The target was an Arabidopsis Bet v I/Major latex protein domain-containing protein, possibly represented by a single domain. Its binding site lay mainly on strands, with a small helical contribution.

Target sequence: MHVSKATRYIQGCDLLEGEWGKVGSILLWKLTFDGEPRVSKDRIEGIDVEKNVIQWRVLEGPLKKEYKSFLKTMKVSPKKGGTGSVVKWNMKYERIDEKVVHPERLLKFFVQVITEVDQYLLSED

Starting nanobody (VHH) sequence: QVQLQESGGGLVQAGGSLRLSCAASGRTSDVKLYGWFRQAPGKEREFVAAVIWAVGSTYNADSVKGRFTISRDNAKNTVSLQMNSLKPEDTAVYYCAAKDDYDSYTKGYAYWGQGTQVTVSS

Folding the sequences together gives this model.
């Protein structure tokens, strides 16, 4: 179940420039969104290992057709009273115009993608 | 503008192998993805495989997974499709395609070759 869910949403991540887990590095994410294989080119813009925070800025991909700027921030915290983790997403974005919808469906998908990103950026260090 | 020229098609027996090649010329420096597509008589064109040019990473359609391998050669500016374990249902015109963005592996290709015929006999 775990493995199939992760495989279904993430097909891989390639390092295009820089080093894995370093600010300024450029990654190519291979994702499935709405049943479609897609690529997102992102730059790591922030890492705070003590607070388990990672930031990515979208440089190229489907989002850039609707958003002039799109910054994703993920924070991982321990669950109170048990095992496991709580993940929080924050998205800062600028729409190309007022007709563009706010990215609520995309937020739901990023929540689903979360375990693969955490493994690449936090556990590999 | 990007020009694409396929080669390597032909007649082959079922179970056999064939290697297609695609030479790219023109303004290729902006190309992000190359792909292979195919169209059998009376059917719609379908995606076969794609490669991300900068890193060589690939994606294959399920129908050819394990049998076909797309690859690229930076020095020669070519993309290849190695087709193994060929079946009569692989008979089609195969097209090389290219695009300038990463939006989708399977859609939005802007540049197309003329196609090369592959015929697999039983």

Residues were numbered sequentially along each chain, without an antibody numbering scheme. The target site combined nonpolar residues (L16, L28, P37, V39, P62) with charged ones (D14, K30, E36, R38, K41, E60, K65). All structures and outcomes described here were computational predictions, and none was tested experimentally.

## Mutant 1: Y102->L

Y102->L in CDR3 ranked far lower than the starting design, the initial running best. The tyrosine had rested against target L28, V39, K41 and E60, with a backbone hydrogen bond to V39. The mutant could not be placed reliably; leucine was perhaps too short to span that patch.

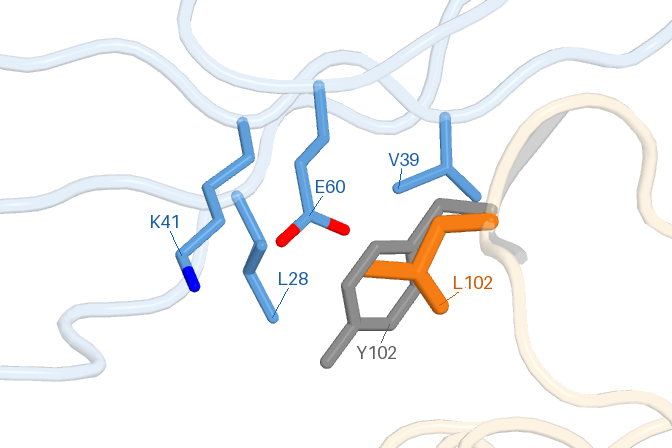
Y102->L beside target L28, V39, K41 and E60, with the old side chain gray, the new one orange and target residues blue. These views use one predicted model apiece and draw its polar contacts as dashes; a bond that most other predictions lack is treated as absent in the text.

## Mutant 2: S57->T

With S57->T in CDR2, predicted binding was weaker. Serine had hydrogen-bonded to target D14 and K30. Threonine retained a hydroxyl, so its extra methyl may have disturbed the geometry, although its contacts were uncertain.

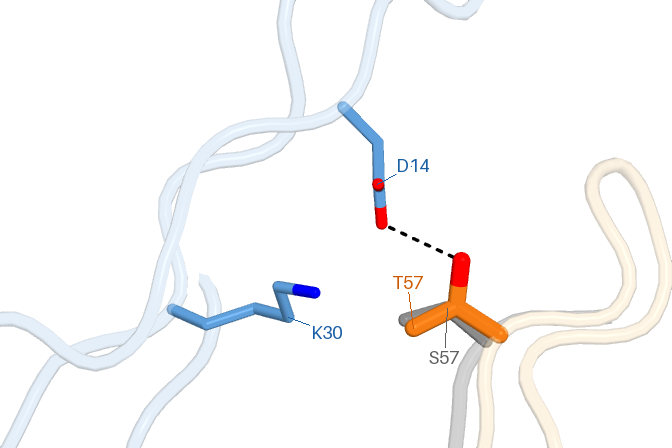
S57->T with target D14 and K30.

## Mutant 3: I52->Y

The CDR2 substitution I52->Y was predicted to destabilize the complex greatly. Isoleucine had made a nonpolar contact with target L28. No dependable binding mode emerged for the mutant, possibly because the bulky ring did not fit.

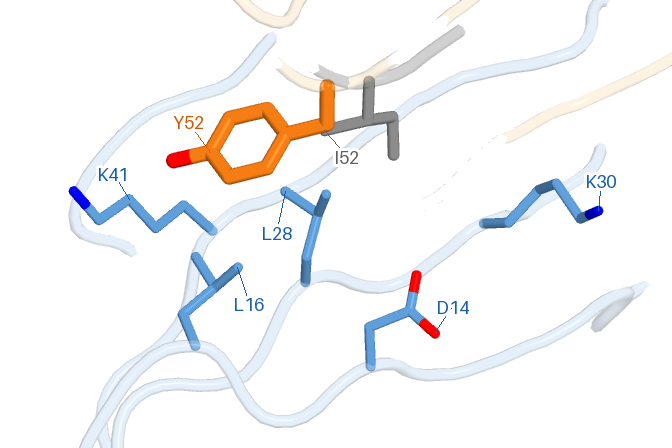
I52->Y with target D14, L16, L28, K30 and K41.

## Mutant 4: S57->D

S57->D was predicted to be very harmful. The mutant's placement was uncertain, but aspartate would lack the donor hydroxyl with which serine had engaged target D14, and might also repel that acidic residue.

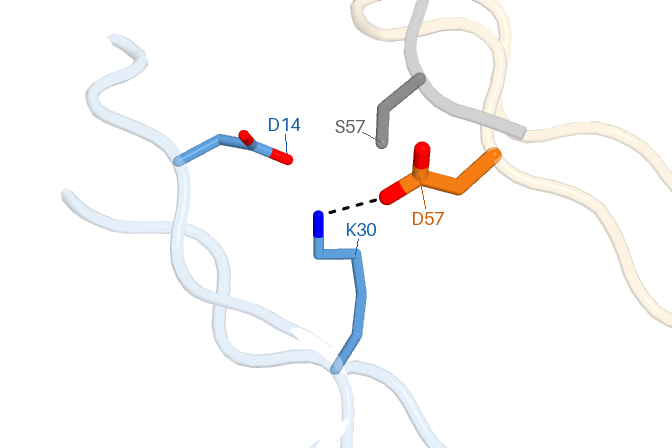
S57->D near target D14 and K30.

## Mutant 5: I52->T and Y102->A

Together, I52->T and Y102->A ranked far lower. Both shrank side chains that had touched target L28, and no reliable complex was obtained. Lost packing was a plausible cause, but neither substitution could be blamed individually.

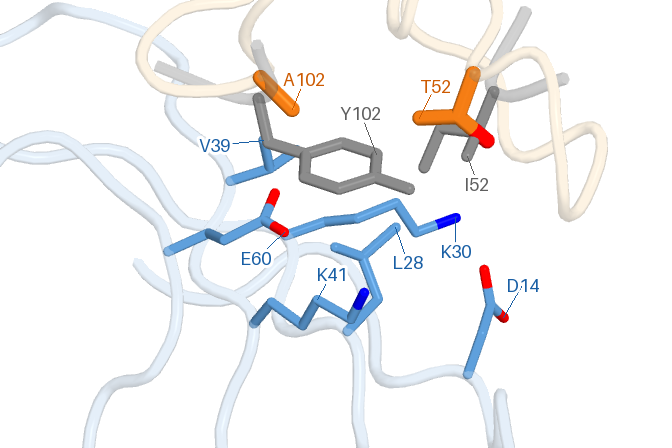
I52->T and Y102->A with target D14, L28, K30, V39, K41 and E60.

## Mutant 6: A54->S

Predicted binding was weaker after A54->S in CDR2. Alanine had only grazed target L16, and the serine could not be located with confidence. The contacts did not explain this result.

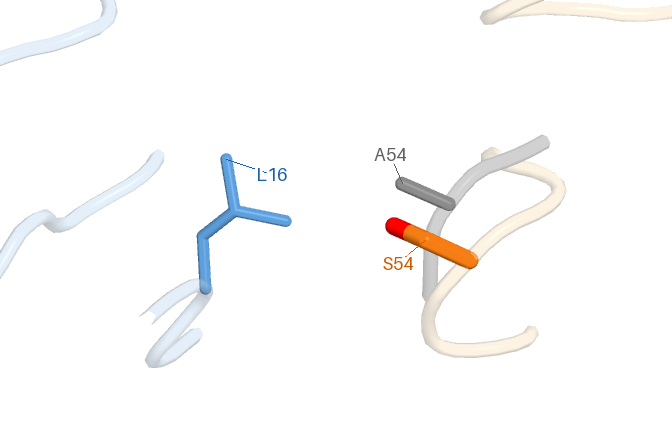
A54->S beside target L16.

## Mutant 7: K107->R

K107->R in CDR3 was predicted to be helpful, and this mutant became the running best. Lysine had lain against target E36 and formed a salt bridge with it. Arginine kept the bridge, although it approached the like-charged target R38, and binder Y102 lost its backbone bond to target V39. The guanidinium group may have paired better with the glutamate, but the contacts gave no clear explanation.

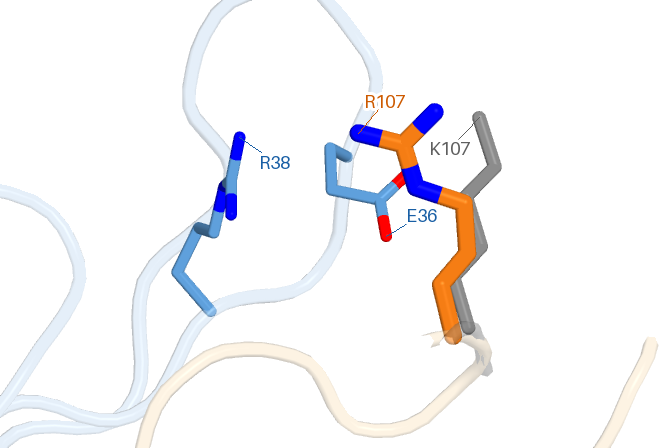
K107->R with target E36 and R38.

## Mutant 8: Y105->K

Y105->K in CDR3 made predicted binding much weaker than that of the running best. Tyrosine had covered target K30, P37 and V39, with a backbone hydrogen bond to P37. The new contacts were uncertain, but lysine would probably bring a charge onto a nonpolar patch, beside the already positive target K30.

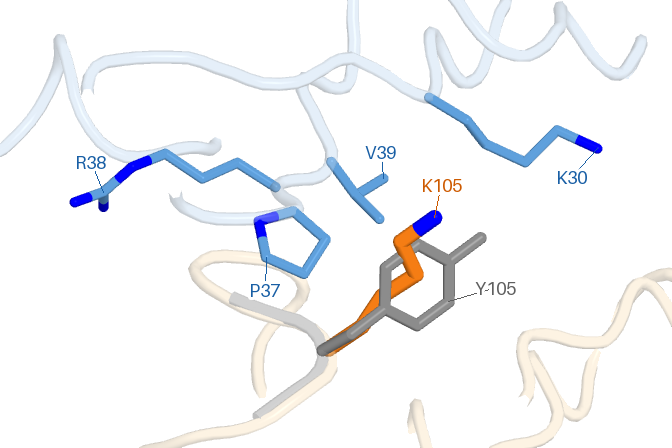
Y105->K with target K30, P37, R38 and V39.

## Mutant 9: S57->H and T106->D

Combining S57->H in CDR2 with T106->D in CDR3 was predicted to destabilize the complex severely. In the running best, serine hydrogen-bonded to target D14 and K30, while threonine hydrogen-bonded to target E36 and touched P37. The mutant had no trustworthy placement. Histidine may have been too large, or aspartate may have repelled target E36; their effects were not separated.

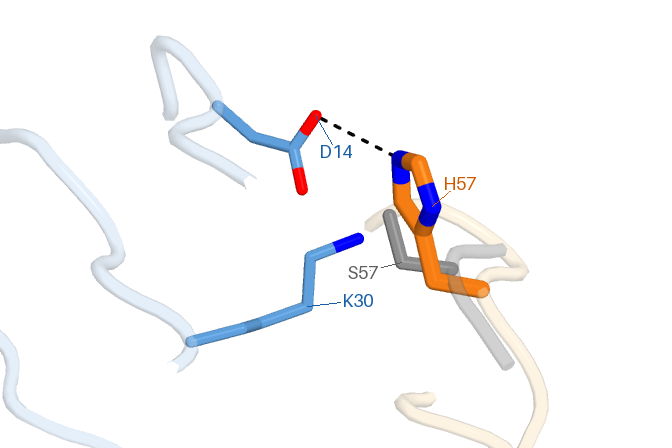
S57->H beside target D14 and K30.

## Mutant 10: Y102->F

The Y102->F mutant ranked far lower. Tyrosine had still spanned target L28, V39, K41 and E60, its backbone now bonded to target G61. Removing only the hydroxyl left the binding mode uncertain. This suggested that the polar tip mattered near the charged residues, although no specific hydrogen bond accounted for it.

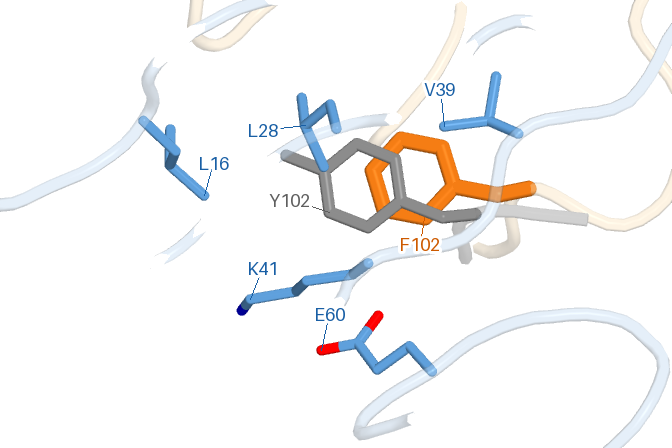
Y102->F with target L16, L28, V39, K41 and E60.

## Mutant 11: Y59->P and Y102->G

Predicted binding was far weaker with Y59->P in CDR2 and Y102->G in CDR3. The pair removed the ring lying on target P37 and the one spanning target L28, V39, K41 and E60, and gave no reliable complex. Proline and glycine could also have changed the backbone conformation, so the cause remained unassigned.

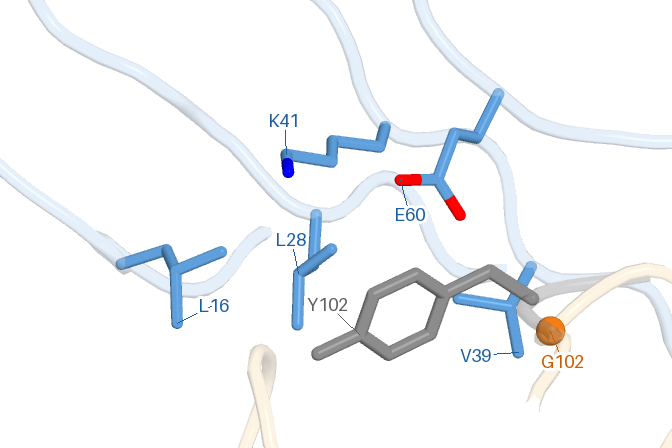
Y102->G, overlaid on the earlier design's pose, with target L16, L28, V39, K41 and E60.

## Mutant 12: D103->Y

D103->Y in CDR3 was predicted to be strongly harmful. Aspartate had formed salt bridges with target R38 and K65, touched P62 and made a backbone hydrogen bond with V39. Tyrosine's position was uncertain, but a neutral ring could not replace the charge pairing, which probably contributed to the decline.

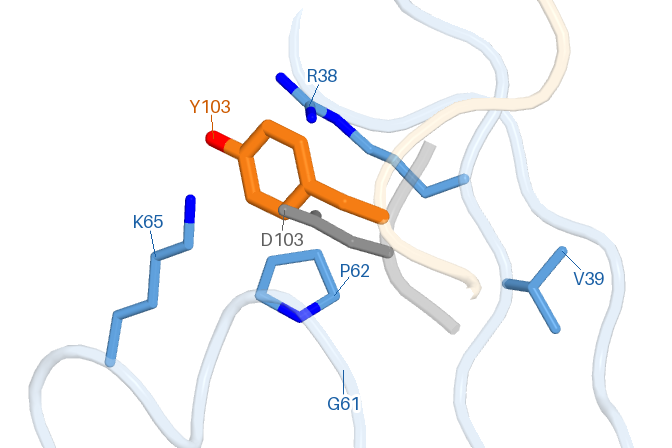
D103->Y with target R38, V39, G61, P62 and K65.

## Mutant 13: Y105->L

Y105->L was predicted to stabilize the complex and was carried forward alongside R107. Leucine gave up tyrosine's contact with target K30 but kept the packing against P37 and V39 and the backbone bond to P37. A compact hydrophobic side chain apparently suited this patch better than tyrosine or lysine did.

The interface also shifted elsewhere. The backbone of binder T58 bonded to target K30, binder Y102 regained its backbone bond to target V39, and binder D103 settled against target K65. Binder I52, S57 and D103 lost their respective packing, hydrogen bond and salt bridge with target L28, K30 and R38.

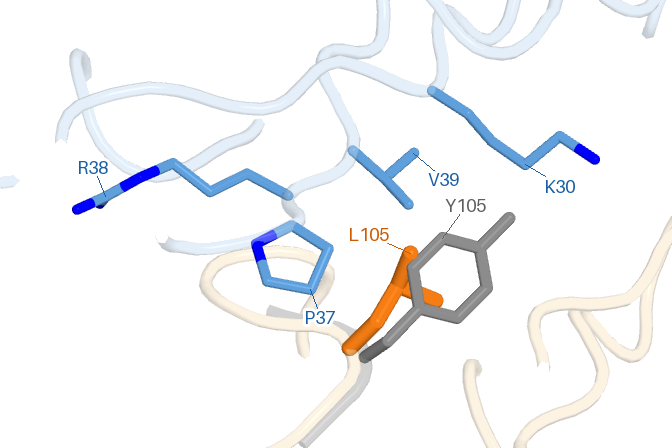
Y105->L beside target K30, P37, R38 and V39.

## Mutant 14: I52->L and T58->D

The CDR2 pair I52->L and T58->D ranked higher, and both entered the running best. Isoleucine had by then been touching target K30 and V39; leucine kept these contacts and reached L28 as well. Aspartate preserved threonine's backbone hydrogen bond to target K30, while binder R107 lost its packing against target E36 but remained salt-bridged to it. Better nonpolar fit or a negative charge near target K30 might have helped, but neither substitution was tested alone.

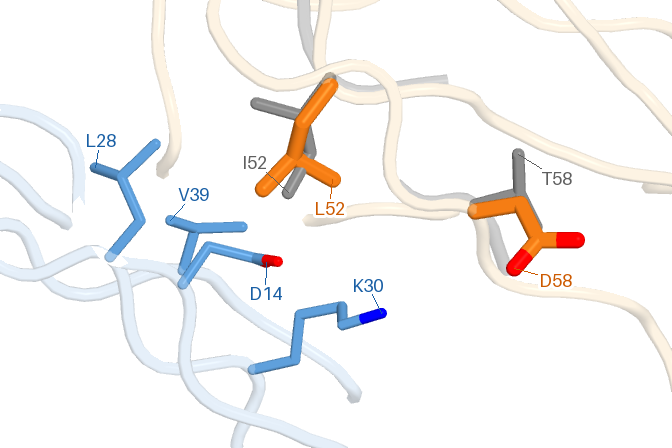
I52->L and T58->D with target D14, L28, K30 and V39.

## Mutant 15: V55->L

After V55->L in CDR2, predicted binding was much weaker, so valine was retained. Valine had contacted target D14, L16 and L28, whereas leucine touched only D14 and L16. The shorter, beta-branched side chain apparently fitted this surface more closely.

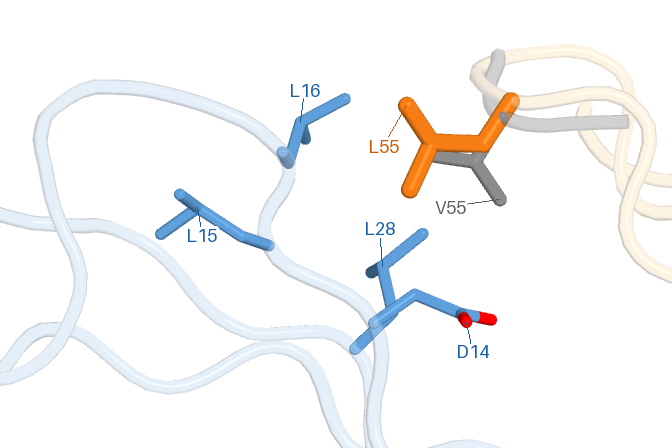
V55->L with target D14, L15, L16 and L28.

## Final design and target preferences

The overall best was mutant 14, carrying I52->L, T58->D, Y105->L and K107->R. It ranked far higher than the starting design, and its interface was predicted with moderate confidence.

Final sequence: QVQLQESGGGLVQAGGSLRLSCAASGRTSDVKLYGWFRQAPGKEREFVAAVLWAVGSDYNADSVKGRFTISRDNAKNTVSLQMNSLKPEDTAVYYCAAKDDYDSLTRGYAYWGQGTQVTVSS

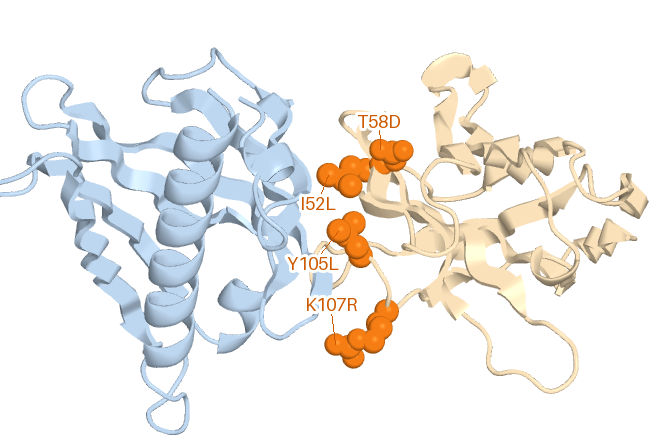
The final complex, with the target pale blue, the binder pale orange and side chains differing from the start shown as orange spheres.

The predictions favored a closely fitted nonpolar center. Binder L52, V55 and L105 together covered target L16, L28, P37 and V39, with binder Y59 and T106 also resting on P37. At binder position 102, which spanned nonpolar and charged target residues, tyrosine was strongly preferred to phenylalanine or leucine.

Around this center, the favored design used small polar groups and complementary charges. Binder S57 hydrogen-bonded to target D14, S104 to target E36, and the D58 backbone to target K30. Binder K32 (CDR1), D103 and R107 formed salt bridges with target E60, K65 and E36, respectively, and the CDR3 backbone bonded to target P37 and V39.

In the binder, the predictions argued against replacing Y102 or S57, placing tyrosine at 52 or 103, introducing serine at 54, lengthening V55 to leucine, or putting lysine at 105. Even chemically conservative substitutions could carry a large predicted cost on this surface.